The target is the bacterial repressor LexA: MNEQDKWDKNSSKTIDIPLLGVVACGVPMLAEENILERIPIDTNIAKPPYKYFLLRAKGTSMNKKDIEEGDLLLVRVQSTANNGDIVVALVNDEATVKEYRKVGNIVVLKPHSTDPDNKRIILTENLVIQGIVVLVIPRV

The starting antibody Fv, numbered sequentially along its heavy (H:) and light (L:) chains, with unprefixed residues reserved for LexA, is: VH: DVQLKQSGPGLVQPSQSLSITCTVSGFSVDNFVDHWVRQSPGKGLEWLGVITYDGSTKYNAAFISRLTISKDNSKSQVFFKMNSLQANDTGIYYCGRGENEDVILYWGQGTSVTVSS VL: DIQMTQTTSSLSASLGDRVTISCRASQDIGMDLNWYQQKPDGTVKLLIYYADILYSGVPSRFSGSGSGTDYSLTISNLEQEDIATYFCQQYDKGLTTFGGGTKLEIK

The predicted pose of the binder on its target:
């Protein structure tokens, strides 16, 4: 790699972010059988040293937050959240995407949906946060 | 028990400033938010503003030109200052503490404020 | 701004009664609604948050319900200590706003 190539590379960088098939207990998140593909994302968006993964949105539980079925969700890996964050969380070993709200020892995972059948989830403990959604990439 | 105690004068002359200190005692987490709310005979309960743990403030636009909320975390004190009081500012002023901007978990005892000539 | 309406400003009931206090929002607030109790001495306490979640230490005779624009606080088996003014608060969008309150008296 010559000096000119090095300078050009440093001015515009991407990292390959794994698109996961499932987020659940008992399957290592970054195991090769769980990775559907790797998608390059600009490092100004997927910033080192944070770890990220992508999920494809399913259903309508967050469509009032402009998250539509088929969109890509860029998720920053972390085990905590602040009120108002959109989280990817495990509830009864199944992944859900909801807005995180906490009051005292109670956590409410709030949907933002045009479908009234999408219900909030109320938890007093045993919430497993996988990360927070930092970007929604619309389906083309 | 978490307790919020309010101190400050209850009688204010027109066009003067109101200052209230809210002192918080008991168990408290570091990620708290402090609210100010007033109750007046004509307008009921009105949210005035909030200050977060890191010192960021948000104000009701109707009061932003004359209201300042500040704090001293080392003394567990929150300060409320409102300028240019008029008769319609008469009411009960509350401080409150929550874990977010949405829910007020604990309320002070209230400071009754009368603006008179 | 979202307007919160408690159309009943004063309500009288007997001990042991079931009482329902209503609150209506000018638009859908997504269950972003709290209920507060203000005692005659001015003491204010949170009863219910997120429309129907009972706050820790609040007696179970209090319950909340509703969705969209229409919300209710229900007190089953009314007790003397429940004499108070009850306020709803929305925090869905913009400036948080309160209902006008419903004063509950024992007849």
């Amino acid at each position: 790699m010559n000096e000119q190539d090095k300078w050009d590379k440093n001015s515009s960088k991407t990292i390959d972010i794994p698109l996961l098939g499932v987020v659940a207990c008992g399957v290592p998140m970054l195991a090769e059988e769980n990775i559907l593909e790797r998608i390059p994302i600009d490092t100004n968006i997927a910033k080192p040293p944070y770890k990220y993964f992508l999920l494809r949105a399913k259903g309508t539980s967050m469509n009032k937050k402009d998250i539509e079925e088929g969109d890509l969700l860029l998720v920053r890996v972390q085990s905590t959240a602040n009120n108002g964050d959109i989280v990817v969380a495990l509830v009864n070993d199944e992944a859900t995407v909801k807005e995180y709200r906490k009051v005292g020892n109670i956590v409410v995972l709030k949907p933002h949906s045009t479908d009234p059948d999408n219900k909030r989830i109320i938890l007093t403990e045993n919430l497993v946060i996988q990360g927070i959604v930092v970007l929604v990439i619309p389906r083309v | 028990d978490v307790q919020l105690k309010q101190s400050g004068p209850g009688l204010v002359q027109p066009s003067q400033s109101l200052s209230i200190t809210c002192t918080v005692s008991g168990f408290s987490v570091d990620n708290f938010v402090d609210h100010w709310v007033r109750q007046s005979p004509g307008k009921g309960l009105e949210w005035l503003g909030v200050i977060t743990y890191d010192g960021s403030t948000k104000y009701n636009a109707a009061f932003i030109s004359r209201l300042t909320i500040s704090k001293d975390n080392s003394k567990s004190q929150v300060f409320f200052k409102m300028n240019s009081l008029q008769a319609n500012d008469t009411g009960i002023y509350y401080c409150g503490r929550g874990e977010n901007e949405d829910v007020i978990l604990y309320w002070g005892q209230g400071t009754s404020v009368t603006v008179s000539s | 701004d979202i307007q919160m309406t408690q159309t009943t400003s004063s309500l009288s009931a007997s001990l042991g009664d079931r009482v329902t206090i209503s609150c209506r929002a000018s638009q859908d607030i997504g269950m972003d609604l709290n209920w507060y109790q203000q005692k005659p001495d001015g003491t204010v306490k949170l009863l219910i948050y997120y429309a129907d979640i009972l706050y820790s230490g609040v007696p179970s005779r209090f319950s909340g319900s509703g969705s969209g624009t229409d919300y209710s606080l229900t007190i089953s088996n009314l007790e003397q200590e429940d004499i108070a003014t009850y306020f709803c608060q929305q925090y869905d969008k913009g400036l948080t706003t309160f209902g006008g309150g419903t004063k509950l008296e024992i007849k």

Every structure and every effect on binding here comes from a model's prediction of the interface, not from measurement.

What does L:G30→D do to the starting design? It makes binding more likely, by the model, and this design becomes the parent. The start has no reliable placement on LexA. The new aspartate in CDR-L1 settles against K110, with a salt bridge and a backbone hydrogen bond. Glycine has no charge to offer a lysine, so this pairing plausibly anchors the antibody.

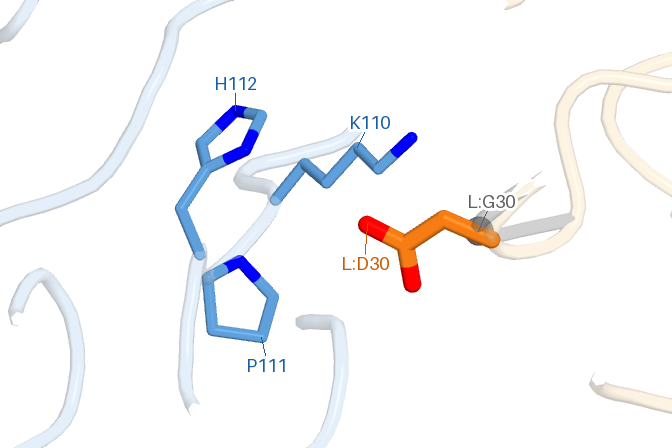
L:G30→D beside K110, P111 and H112, with the old residue gray, the new side chain orange and LexA residues blue. Only one of the repeated predictions is pictured each time, with dashes for its possible hydrogen bonds; the text goes by what most predictions agree on, which may be fewer bonds.

How does H:N31→R/L:I53→L fare? Predicted binding becomes more likely, and both mutations are carried forward. H:N31 had no stable contact, while the longer arginine just reaches N82. In CDR-L2, isoleucine rested on I122, whereas leucine only grazes V108 and I122. Such light contacts hardly explain the gain, and neither mutation can be credited alone.

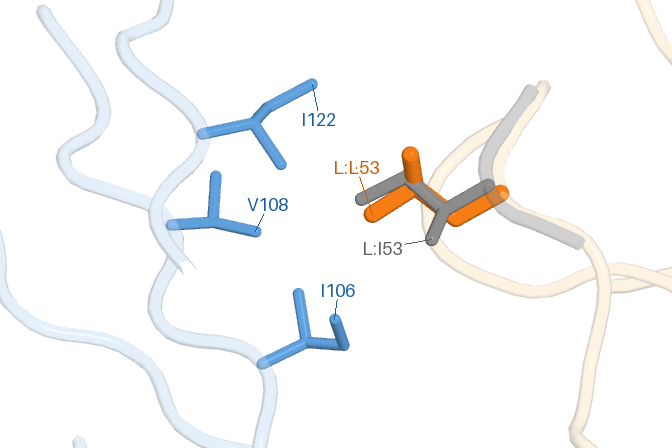
L:I53→L near I106, V108 and I122.

What happens with L:D30→S/L:D32→A? This design is far less likely to bind, by the model, so the parent stays. L:D30 paired with K110, and L:D32 with both R101 and K110. With serine and alanine there, no dependable pose remains, probably because CDR-L1 has lost the negative charge that matched this basic patch.

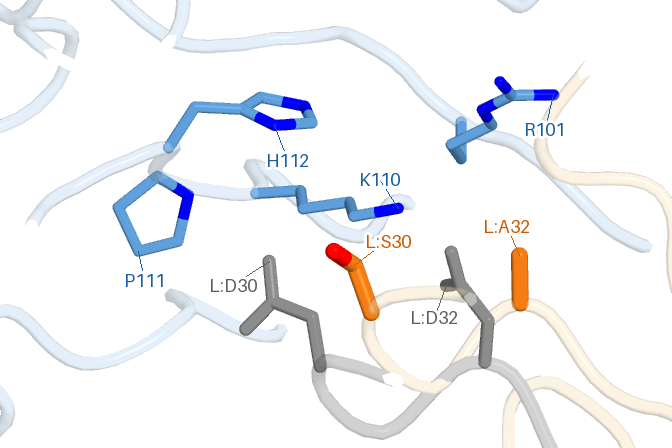
L:D30→S/L:D32→A with R101, K110, P111 and H112.

And H:E99→W/L:Y50→W? The predicted chance of binding falls sharply, and the pair is dropped. H:E99 hydrogen-bonded to the backbone of G104. L:Y50 lay against R101, V103 and V108 and made a backbone hydrogen bond with R120. The model cannot place the variant with confidence, and either tryptophan may be too bulky for its site.

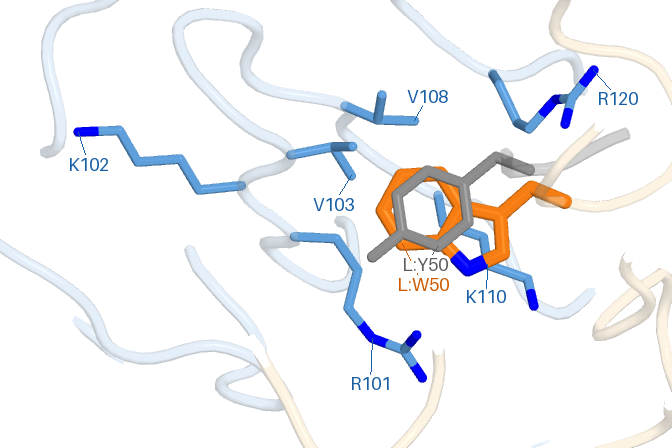
L:Y50→W among R101, V103, V108, K110 and R120.

Where does H:R31→W/L:D32→F lead? To a design the model finds much less likely to bind, leaving the parent in place. Again there is no trustworthy pose. H:R31 only brushed N82, but L:D32 held salt bridges to R101 and K110 that phenylalanine cannot make, so the light-chain mutation is the likelier cause.

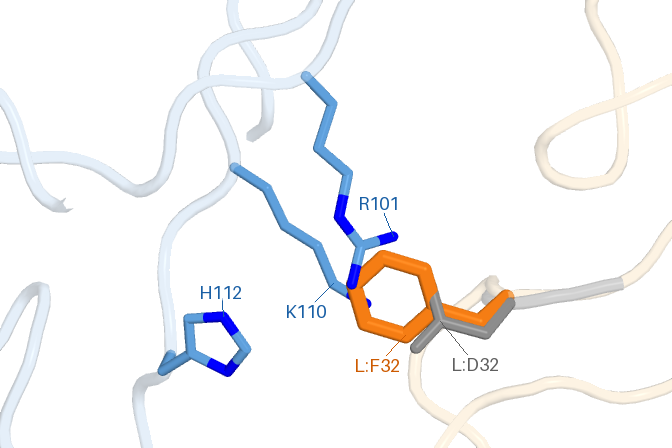
L:D32→F near R101, K110 and H112, with the variant laid onto the parent's pose.

What about L:D32→R/L:Y49→D? Binding is far less likely in the prediction, and neither mutation is kept. Arginine puts positive charge where aspartate paired with R101 and K110, and aspartate replaces a framework tyrosine that lay on hydrophobic V103. Either mismatch could explain why the design finds no settled position.

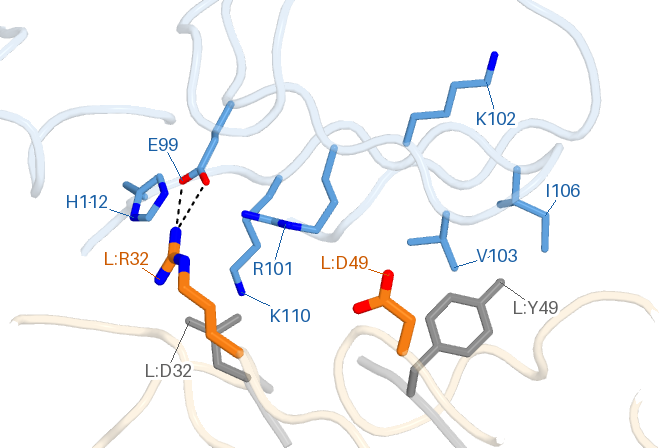
L:D32→R/L:Y49→D with R101, V103, I106 and K110.

What comes of H:N100→T? The model rates it less likely to bind, and the parent stands. Asparagine and threonine both sit against N83 from CDR-H3, so the contacts do not account for the difference.

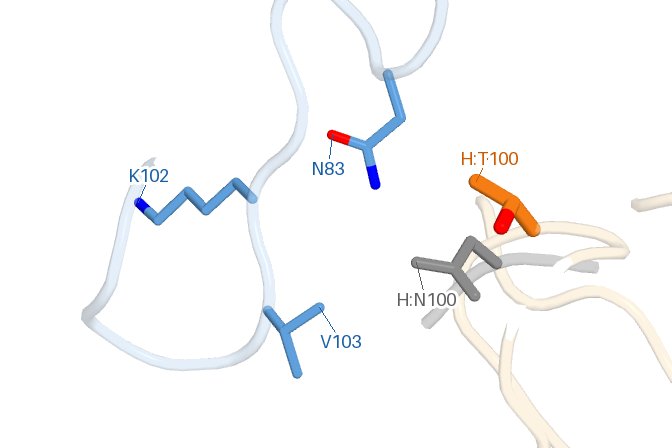
H:N100→T beside N83, K102 and V103.

How does the model judge L:D52→E/L:D92→W? As far less likely to bind, so the design is set aside. Glutamate keeps the salt bridge to R120, and tryptophan skims K110 as aspartate did. The changes lie elsewhere: L:D32 loses R101, and L:Y50 loses its packing on R101 and its hydrogen bond with R120. H:D102 picks up R101, H:V103 meets LexA's V103, and L:Y49 reaches I106, but this rearrangement apparently does not compensate.

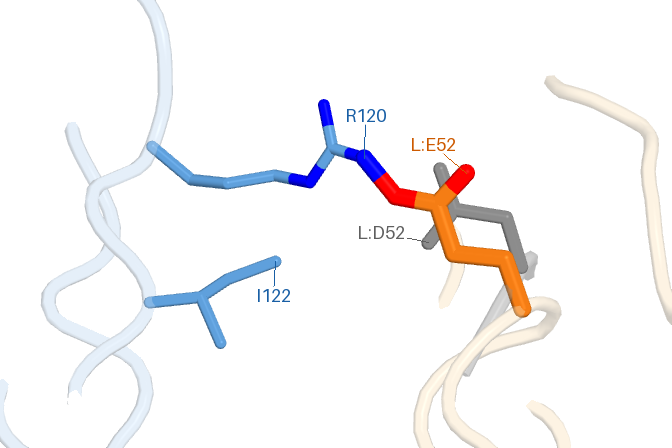
L:D52→E with R120 and I122.

What follows from H:L105→Q/L:L53→I? The design is more likely to bind, by the model, and becomes the parent. Glutamine in CDR-H3 packs against V103, which leucine hardly reached, and H:E99 now leans on V103 too. The restored isoleucine sits on I122 again. Closer packing on these hydrophobic strand residues may explain the gain, though the mutations' shares cannot be separated.

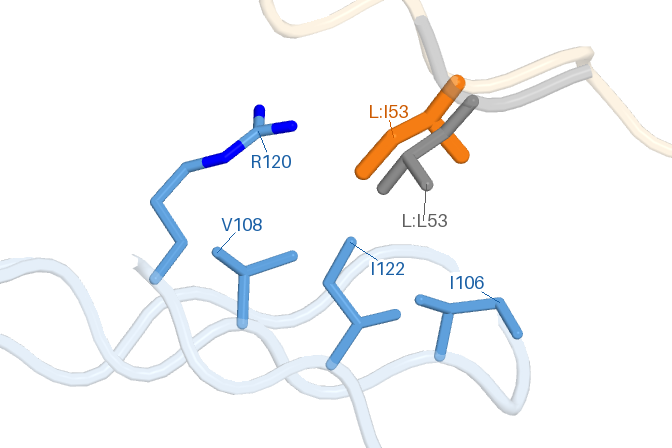
L:L53→I near I106, V108, R120 and I122.

What is the effect of H:N100→E? Predicted binding becomes less likely, and asparagine stays. Glutamate keeps the contact with N83 and adds a salt bridge to R101, as does H:D102, but H:E99 comes off V103. Crowding more acid around R101 may cost CDR-H3 its fit, so an extra salt bridge is not automatically a gain.

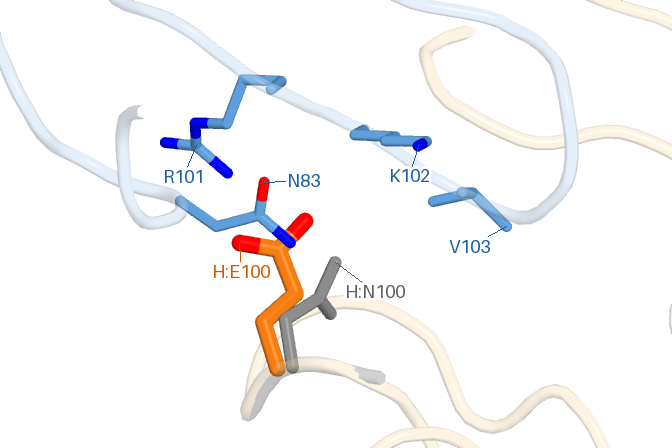
H:N100→E with N83, R101, K102 and V103.

How about L:D32→T/L:I53→V? By the model, binding is much less likely, and the parent is unchanged. Valine still rests on I122 and adds I106, but threonine makes no lasting contact where aspartate bridged R101 and K110. H:D102 pairs with R101, H:N100 bonds to the K102 backbone, and H:E99 leaves V103. The missing charge is the likeliest explanation.

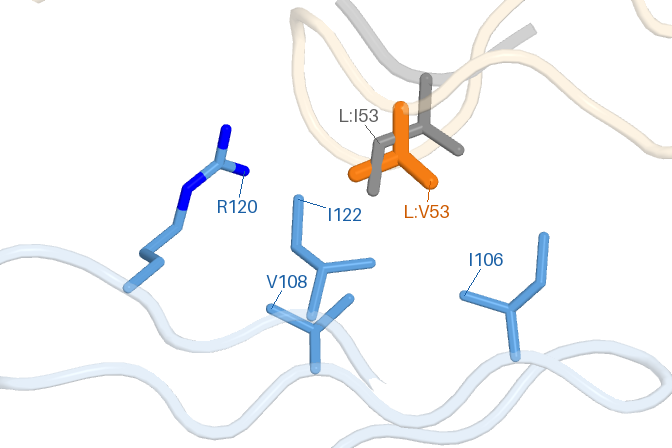
L:I53→V near I106, V108, R120 and I122.

What does L:Y49→S/L:D52→E bring? A large drop in the predicted likelihood of binding, so both are discarded. Serine still contacts V103, but this time glutamate loses R120 and merely grazes I122. Although H:D102 gains R101, H:E99 and H:Q105 come away from V103, and the hydrogen bond to G104 disappears. The tyrosine ring may help seat CDR-H3, but neither mutation is tested alone.

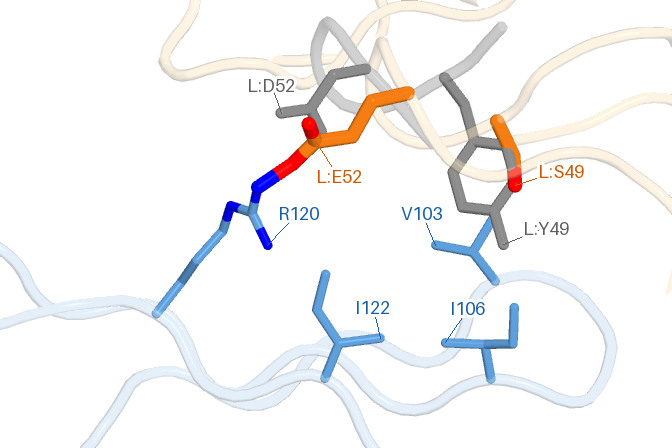
L:Y49→S/L:D52→E with V103, I106, R120 and I122.

What happens with L:D32→N? The model finds it far less likely to bind, and aspartate is retained. Asparagine is nearly the same shape but neutral, and it offers a hydrogen bond to K110 in place of the salt bridges to R101 and K110. L:D30 also loses its salt bridge and hydrogen bond with K110, while H:D102 takes up R101. This lone mutation is the clearest evidence that the charge itself matters here.

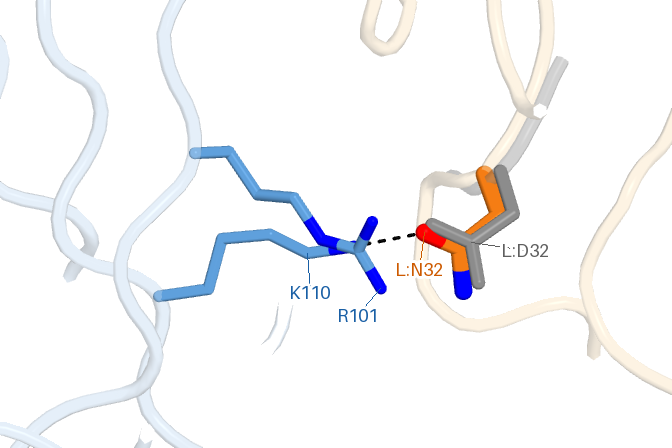
L:D32→N facing R101 and K110.

And L:D32→Y/L:Y55→M? This design too is much less likely to bind in the model, and the parent holds. The new tyrosine lies against R101 and K110 and hydrogen-bonds to LexA's E99, but cannot form their salt bridges. Methionine packs on V103 as L:Y55 did. L:M31 leaves R120, while CDR-H3 gains polar contacts with R101 and K102. These additions seem unable to replace the aspartate.

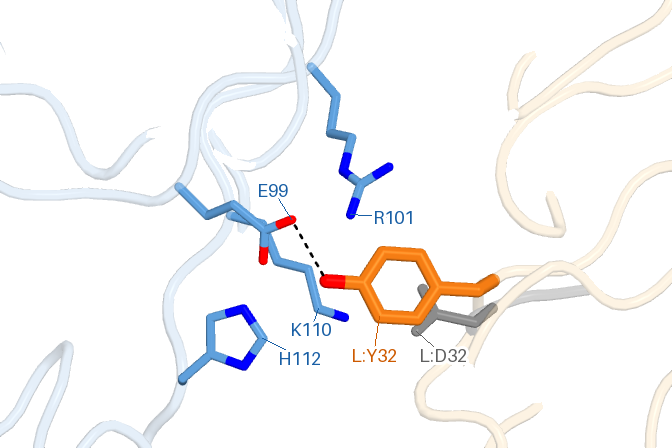
L:D32→Y among LexA's E99, R101, K110 and H112.

What does H:N100→T do on the present parent? It makes binding more likely, by the model, and is adopted. Threonine again sits against N83 just as asparagine does, so the contacts give no reason. The same mutation lost ground before H:L105→Q/L:L53→I, which suggests that its effect depends on its surroundings or reflects variability in the prediction.

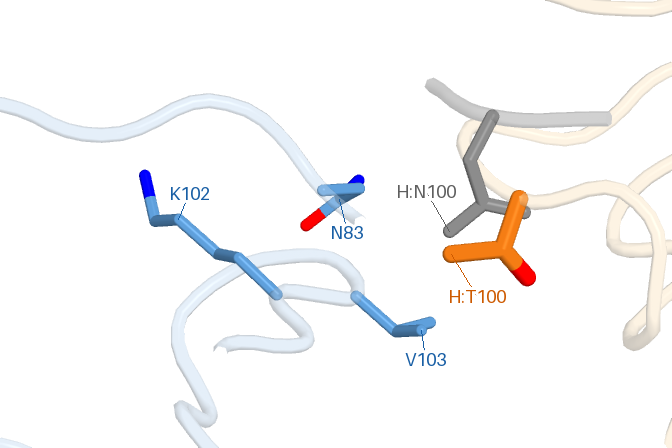
H:N100→T beside N83, K102 and V103.

What results from L:Y91→F? Predicted binding is far less likely, and tyrosine stays. Neither residue has a consistent contact with LexA, yet L:D32 loses its salt bridge to R101 and H:R31 comes off N82. The tyrosine hydroxyl may help organize the binding loops from within the antibody.

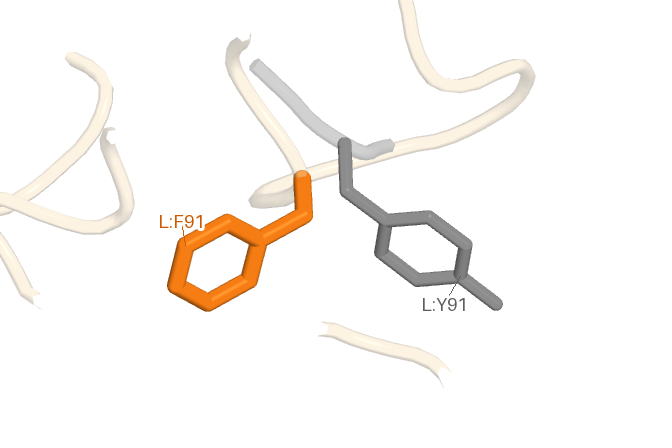
L:Y91→F, with no LexA residue close enough to be drawn.

The best design overall carries H:N31→R/H:N100→T/H:L105→Q/L:G30→D. It has a confidently modelled interface and is predicted to be far more likely to bind than the start: VH: DVQLKQSGPGLVQPSQSLSITCTVSGFSVDRFVDHWVRQSPGKGLEWLGVITYDGSTKYNAAFISRLTISKDNSKSQVFFKMNSLQANDTGIYYCGRGETEDVIQYWGQGTSVTVSS VL: DIQMTQTTSSLSASLGDRVTISCRASQDIDMDLNWYQQKPDGTVKLLIYYADILYSGVPSRFSGSGSGTDYSLTISNLEQEDIATYFCQQYDKGLTTFGGGTKLEIK

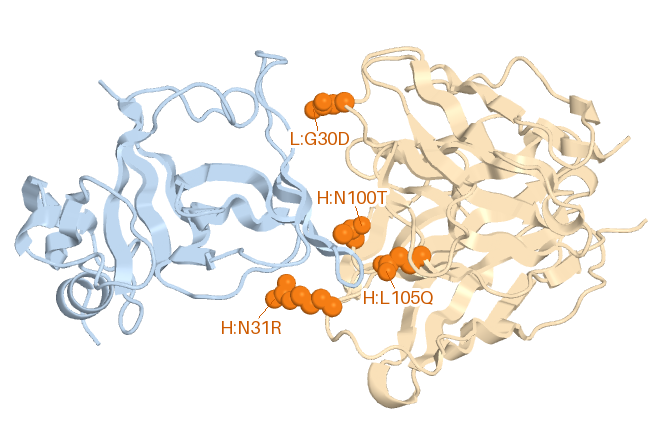
The final complex, with LexA pale blue, the antibody pale orange and side chains that differ from the start as orange spheres.

So what does LexA want from a binder? The predictions favor acidic side chains facing its basic residues: L:D30 at K110, L:D32 at R101 and K110, and L:D52 at R120. H:D102 also pairs with R101 in the final design, but that bridge does not rescue designs lacking L:D32.

Alongside these charges, the predictions favor close packing on the strands: L:Y50 on R101 and V108, L:I53 on I122, and L:Y49, H:E99 and H:Q105 around V103. On the loops, L:M31 rests on R120, H:R31 on N82 and H:T100 on N83, while H:E99 hydrogen-bonds with N83 and G104.

Above all, they argue against replacing L:D32, even with asparagine. They also disfavor glutamate at H:100 and removing the hydroxyl of L:Y91. The tryptophans, the replacements of L:Y49 and glutamate at L:52 appear only in unsuccessful pairs, so they call for caution without being individually to blame.